A nanobody against 5-formyltetrahydrofolate cyclo-ligase

The starting design is a 115-residue nanobody that sits with all three CDRs against a gammaproteobacterial 5-formyltetrahydrofolate cyclo-ligase, mostly near the enzyme's C-terminal end. All structures and outcomes here are computed predictions, with no experiment behind them.

Target: MNSALKNQLRQSLRARRRQILPDQQHLAAQQLMRRVIKLSAYRRASHIAAYTASDGEISPEYLLRHAGLQKKRCYLPRIHLGGAGQKRMSFQRYYPRQTLRQNRYGIGEPAGLRYCAIAPAQLDIVLLPLAGFDKNGGRLGMGGGFYDRCFAFKKRSAQQKPLLIGIAHHCQEVSALPVDKWDIGLDMIITDRAVIIPKRGRGKA

Starting nanobody: QLQLVESGGGLVQAGGSMRLSCAASRNVTDYIVGWHRQAPGKQRELVAKIYEDVTQYADSVKGRFTISRDNTKNTVYLQMNSLKVEDTAVYYCAAYSLGDSRQYWGQGTQVTVSS

In silico complex, binder last:
Amino acid sequence: MNSALKNQLRQSLRARRRQILPDQQHLAAQQLMRRVIKLSAYRRASHIAAYTASDGEISPEYLLRHAGLQKKRCYLPRIHLGGAGQKRMSFQRYYPRQTLRQNRYGIGEPAGLRYCAIAPAQLDIVLLPLAGFDKNGGRLGMGGGFYDRCFAFKKRSAQQKPLLIGIAHHCQEVSALPVDKWDIGLDMIITDRAVIIPKRGRGKA
Amino acid sequence: QLQLVESGGGLVQAGGSMRLSCAASRNVTDYIVGWHRQAPGKQRELVAKIYEDVTQYADSVKGRFTISRDNTKNTVYLQMNSLKVEDTAVYYCAAYSLGDSRQYWGQGTQVTVSS
Repeated sequence: MNSALKNQLRQSLRARRRQILPDQQHLAAQQLMRRVIKLSAYRRASHIAAYTASDGEISPEYLLRHAGLQKKRCYLPRIHLGGAGQKRMSFQRYYPRQTLRQNRYGIGEPAGLRYCAIAPAQLDIVLLPLAGFDKNGGRLGMGGGFYDRCFAFKKRSAQQKPLLIGIAHHCQEVSALPVDKWDIGLDMIITDRAVIIPKRGRGKA
Repeated sequence: QLQLVESGGGLVQAGGSMRLSCAASRNVTDYIVGWHRQAPGKQRELVAKIYEDVTQYADSVKGRFTISRDNTKNTVYLQMNSLKVEDTAVYYCAAYSLGDSRQYWGQGTQVTVSS
């Protein structure tokens, strides 16, 4: 029941997102960059993971360009199929203007050897795409669970890093979202119009 | 350890104004700092929070309350205008750094709004 409702909502929000015109996407990407670069955590960060925008997602391309000019190291996800069909995600070094190859999901990934990967715990900031969110910081992921599995170690850690920042267009906001116990906690959600700091979902001391 | 001390509470007539202060024992520039309140017999609720220049408010106080901060004094303020009897509560300052599960709380300051 919740799974069917979540899938239906994802379809609706994707349809809404697809209506965004190219010049509106361009402006939204710039607004996203402007909001992220104002953060003290961004200014201090050396290792930043982002994503390749697909299917009308807000693009971090201007942010990645800015990070490169600031001599920060940037990383993009790469999906691996392991033995027995296990799926996992790693973060591979990305250079501006680097050629990307599409994976099985139609998402661009860095080409090259595995030696360019970074351990997830060494990342300072991770920008991850959302399908939806609400104003209290509830979120709806893309349905694959890759980020939740990759950053599950944060549930055991007292360390602040990496900061997990959900990224979406403002039009992907909904009034309320069901909370899933398996979702990783986000530190922040940033859209082209706002910064949202979620309620602390991990027990209030 | 971070210590938080609230001040500025007291008795005020409905429609009046009051400003609460939360003094931190050290720099809180990288902290999320918030005001919570607990009325008698009710659960503690978030009133407002601030992280750098980003503010968020509970719906019940939007347009009436303003959170702000002065990093040179390590102090966060809650300006409360157009006070209502329903605003009567103990107000607590709380802080946590982004990505950290540990929270720090002050002792609270009583705000009483009389009709």

Numbering runs sequentially along each chain, not by an antibody scheme. The binder's Ile32, Tyr51 and Val54 cover a hydrophobic patch formed by target Met188, Val195 and Ile197, while its Lys49 and Gln56 hydrogen-bond to the backbone there. To one side, binder Asp30 makes a salt bridge with target Arg44, and binder Glu52 hydrogen-bonds to target Ser40. CDR3 lies against target Leu163, Asp187, Arg200 and Lys204.

The first design carries Gly99His and Arg102Glu, and is predicted to bind less well than the start. Binder Gly99 has a backbone hydrogen bond to target Asp187, whereas Arg102 has no lasting partner. The variant cannot be placed reliably, so neither replacement can be singled out.

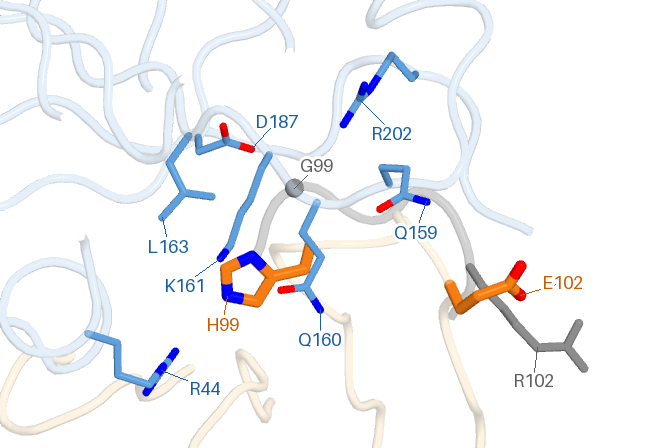
Gly99His and Arg102Glu laid onto the earlier pose, with old side chains gray, new ones orange and target residues, including Gln160 and Asp187, blue. Throughout, dashed lines are the polar contacts of just the one model drawn; only those that persist from model to model count as bonds in the text.

With Leu98Ile alone, predicted binding drops. The leucine rests against target Leu163 and Asp187. Isoleucine is just as hydrophobic but branches closer to the backbone; without a dependable pose, there are no new contacts to explain the loss.

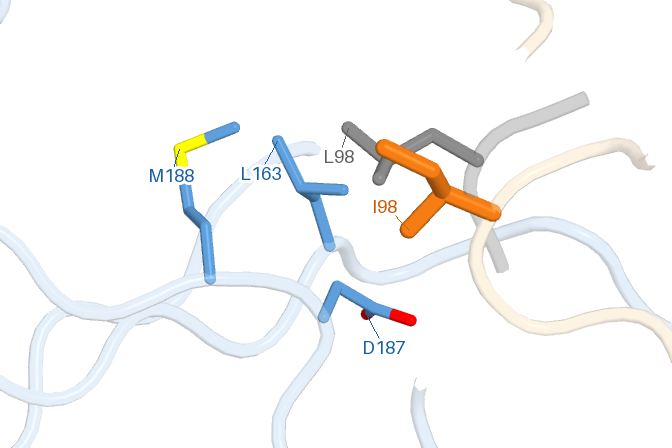
Leu98Ile beside target Leu163, Asp187 and Met188.

After Tyr51Phe and Ser97Asp, the modelled interface is plausibly less stable. The pair removes a hydroxyl from the ring covering target Met188 and Ile197, and puts a charge where serine only grazes target Gln160 and Arg200. The binder's position becomes uncertain, and either change could be responsible.

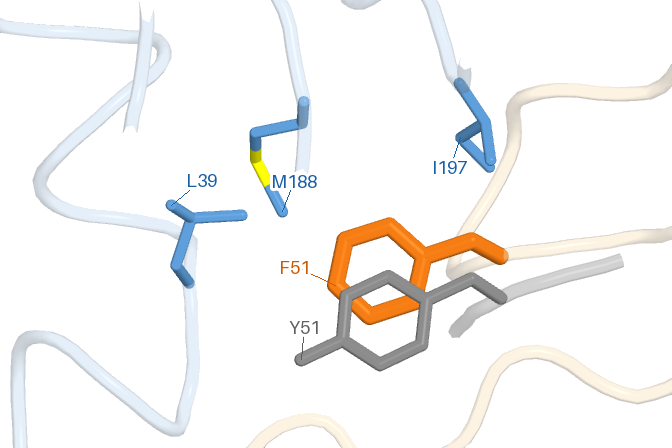
Tyr51Phe with target Leu39, Met188 and Ile197.

Tyr96Ile with Gln103Trp is expected to lower affinity. In the start, the tyrosine lies against target Arg200 and the glutamine against target Lys204. Reshaping both side chains may disturb the fit along the target's tail, though no trustworthy pose emerges to confirm it.

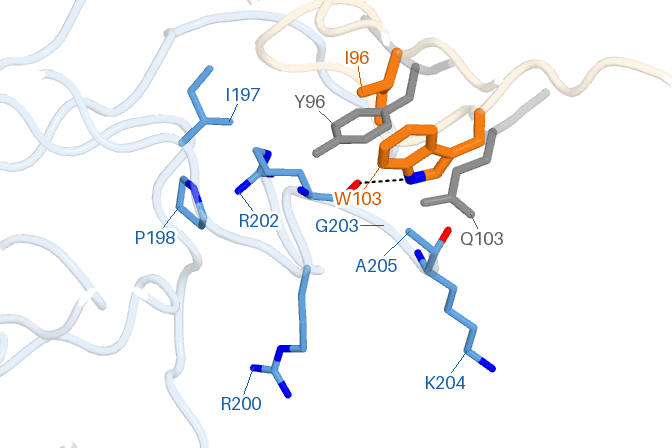
Tyr96Ile and Gln103Trp near target Arg200 and Lys204.

Predicted binding after Glu52His and Tyr96Phe is tentatively reduced. The glutamate hydrogen-bonds to both the backbone and side chain of target Ser40, which histidine might struggle to reproduce, while phenylalanine keeps a ring to offer target Arg200. The variant finds no convincing placement, and the start remains the best design so far.

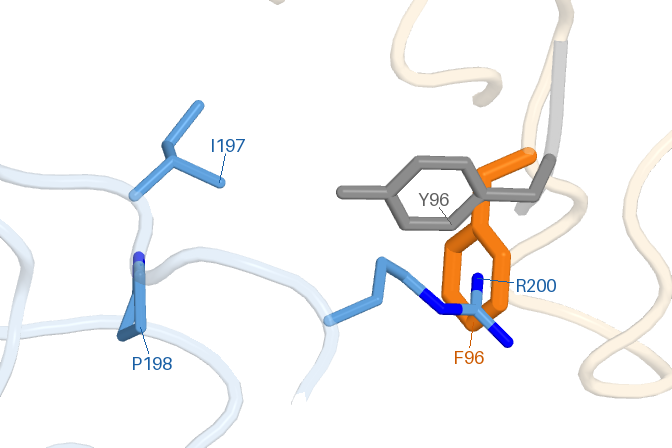
Tyr96Phe laid onto the earlier pose, beside target Ile197, Pro198 and Arg200.

Tyr96Arg with Leu98Ile leaves the modelled hold on the target tighter. The isoleucine keeps leucine's partners and also reaches target Met188, and the arginine lies against target Arg200 despite their shared charge. Binder Gly99 loses its bond to target Asp187, and binder Gln103 leaves target Lys204. Since Leu98Ile alone fares worse, Arg96 seems to make the difference in this pairing, though its contacts do not say why. Both replacements are carried forward.

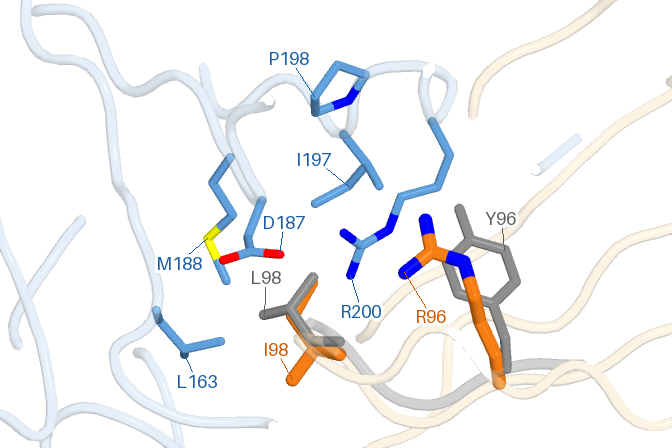
Tyr96Arg and Leu98Ile with target Leu163, Met188 and Arg200.

A design carrying Arg96Asp is predicted to fall far short of the best design so far. Charge alone would favor aspartate beside target Arg200, yet the binder no longer settles into a clear position. Arginine's long reach may matter more here than charge pairing.

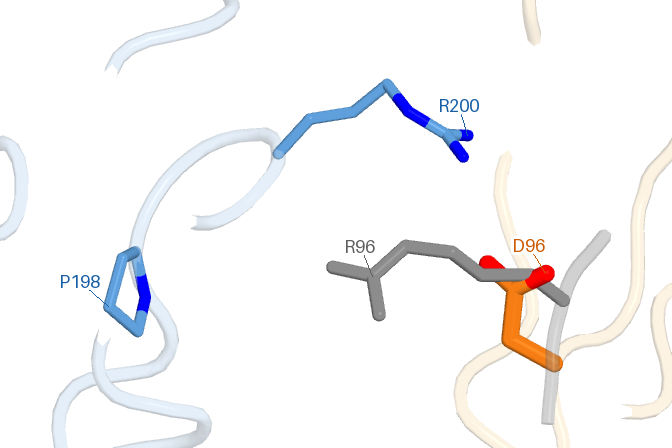
Arg96Asp next to target Pro198 and Arg200.

Given Asp100Gly, predicted binding rises. The aspartate by now leans on target Gln160; glycine only brushes that residue and target Arg202, while binder Gln56 regains packing against target Ile197. Shedding a charge or freeing the backbone may help the binder seat itself. Gly100 joins the best design so far.

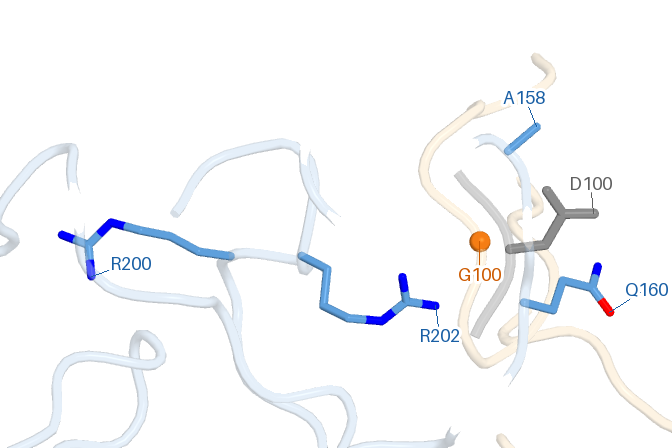
Asp100Gly near target Gln160, Arg200 and Arg202.

The modelled interface after Tyr51Phe, now on its own, is plausibly much less stable. Both rings cover target Met188 and Ile197, so the contacts do not explain the loss. The hydroxyl appears to matter even without an identified hydrogen bond to the target.

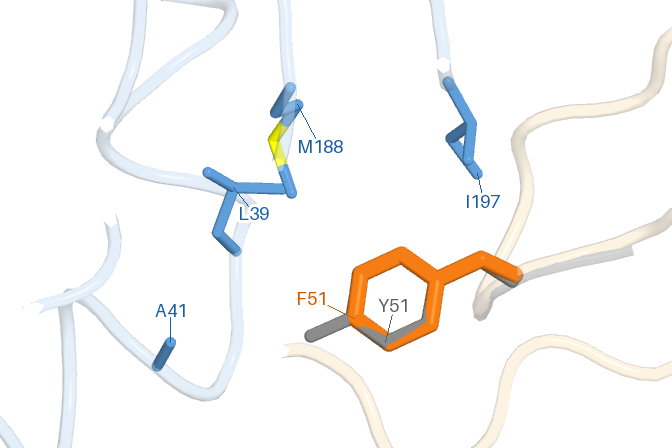
Tyr51Phe among target Leu39, Ala41, Met188 and Ile197.

Val54Ala with Gly99Asp is expected to lower affinity sharply. Alanine still touches target Val195, but position 99 trades its current backbone hydrogen bond, to target Arg202, for contact with target Gln160. The whole binder shifts: its His36 and Arg96 reach target Ala205, its Glu52 loses packing and a hydrogen bond at target Ser40, and its Gln56 stops pressing on target Ile197. The new contacts apparently do not compensate.

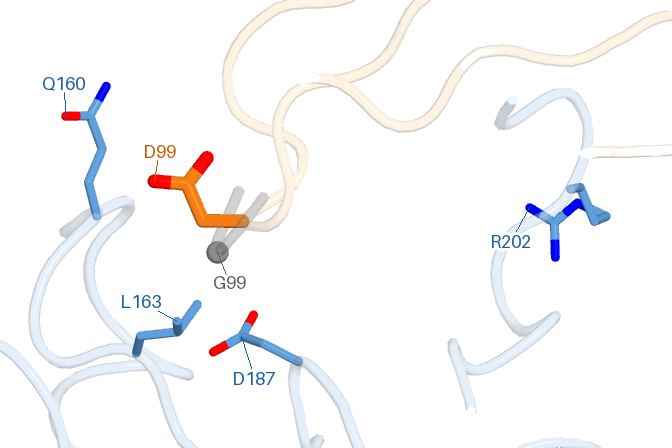
Gly99Asp with target Gln160, Asp187 and Arg202.

Computed binding after Glu52Gln and Gly99Ala is, tentatively, much reduced. Glutamine keeps a hydrogen bond to the side chain of target Ser40 but loses the backbone bond and the packing there and at target Leu39, suggesting that a carboxylate fits better. Alanine meets target Gln160 instead of bonding to Arg202, and binder Ser97 loses its hydrogen bond to that glutamine. Either replacement may contribute.

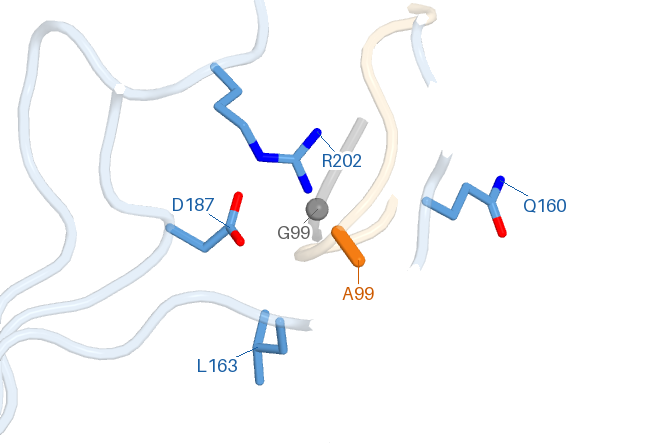
Gly99Ala beside target Gln160, Leu163 and Arg202.

Arg96Tyr with Gly99Arg leaves the predicted hold far looser. Binder Arg96 has no persistent contact in the best design so far, while Gly99 bonds to target Arg202. A bulky residue at 99 could disrupt the loop, but the variant has no reliable pose, and the restored tyrosine may also cost something.

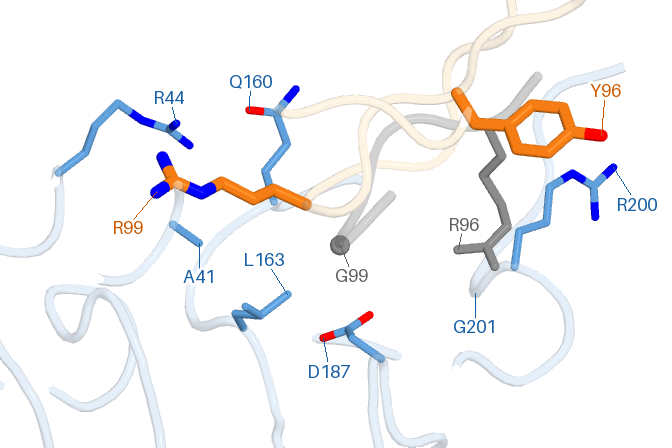
Arg96Tyr and Gly99Arg with target Gln160, Asp187 and Arg200.

The design with Ile98Val and Gly99Ala is predicted to underperform the best design so far. The shorter valine keeps target Leu163 but no longer reaches Met188, and alanine again exchanges the bond to target Arg202 for contact with Gln160. Binder Gln56 also loses its hydrogen bond and packing at target Ile197. The two replacements' effects cannot be separated.

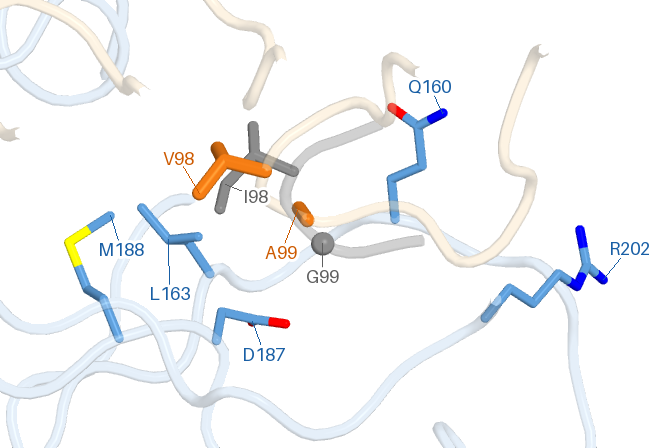
Ile98Val and Gly99Ala near target Gln160, Leu163 and Met188.

With Ile32Val and Val54Ile, predicted binding goes up. Position 32 loses a carbon and still meets target Ile197; position 54 gains one and still meets target Val195. Binder Gln56 gives up its packing against target Ile197. The pair may fit the hydrophobic patch more snugly, though the unchanged partners cannot establish that. Both are carried forward.

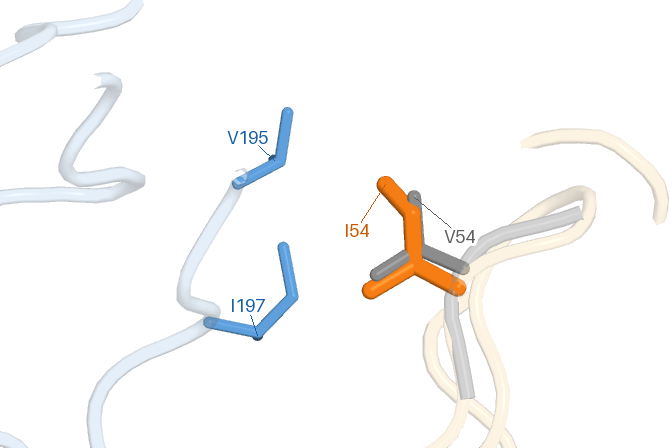
Val54Ile beside target Val195 and Ile197.

After Gly99Pro, the modelled interface is plausibly far less stable. The glycine now only skims the target, whereas proline presses on target Gln160 and Leu163. Meanwhile binder Ile98 loses target Met188, and target Ile197 loses its packing with binder Lys49 and its hydrogen bond with binder Gln56. A stiffened loop may be pulling the wider interface out of register.

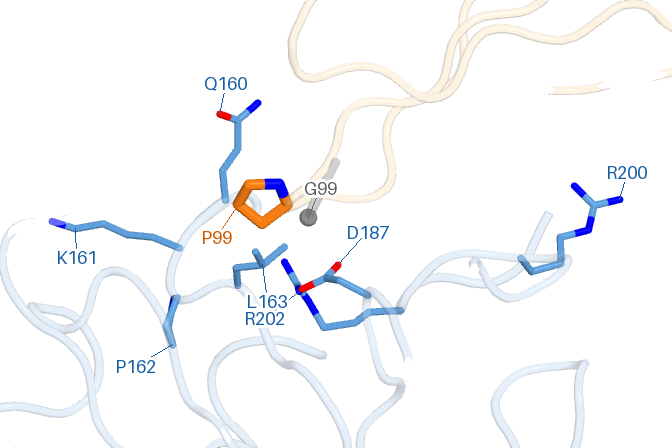
Gly99Pro among target Gln160, Leu163 and Asp187.

Ser97Phe is expected to leave affinity about where it is. Serine's hydrogen bond to target Gln160 gives way to ring packing against the same residue, perhaps an even trade. The best design so far keeps its serine.

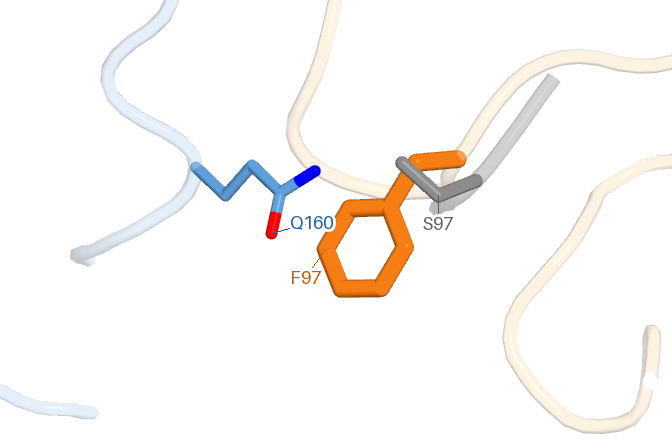
Ser97Phe next to target Gln160.

The best design overall combines Ile32Val, Val54Ile, Tyr96Arg, Leu98Ile and Asp100Gly. It is predicted to bind far better than the start, although confidence in its modelled interface is only moderate.

Final nanobody: QLQLVESGGGLVQAGGSMRLSCAASRNVTDYVVGWHRQAPGKQRELVAKIYEDITQYADSVKGRFTISRDNTKNTVYLQMNSLKVEDTAVYYCAARSIGGSRQYWGQGTQVTVSS

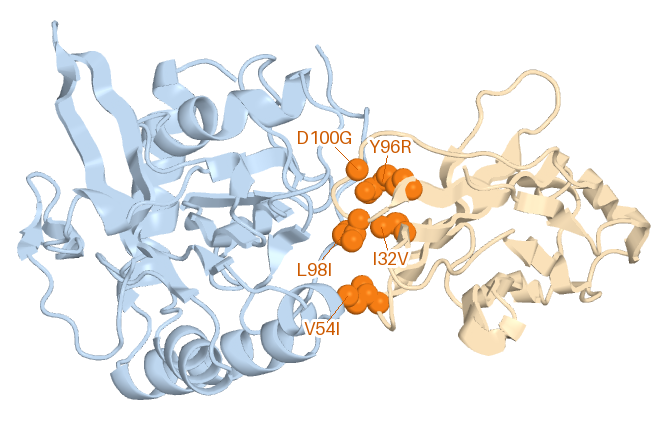
The whole final complex, with the target pale blue, the binder pale orange and side chains that differ from the start as orange spheres.

The predictions favor a binder that covers the target's hydrophobic surface with closely sized side chains: Val32 on target Ile197, Ile54 on target Val195, Tyr51 across target Met188 and Ile197, and Ile98 between target Leu163 and Met188. Ile98 is favored in company with Arg96, whose long side chain lies along target Arg200. Around this core they retain polar anchors: acidic Asp30 and Glu52 for target Arg44 and Ser40, and Lys49 and Gln56 for the backbone of target Ile197. Of those anchors only Glu52 is ever varied, and never alone.

In CDR3 the predictions favor glycine at 99 and 100, probably for its small size and backbone freedom, while 97 accepts serine or phenylalanine. Every design that replaces Gly99 fares worse, though only proline is tested by itself. The clearest things to avoid are that proline, aspartate at 96 and removal of the Tyr51 hydroxyl; the paired replacements also argue, less firmly, against giving up Glu52 or shortening the side chains at 54 and 98.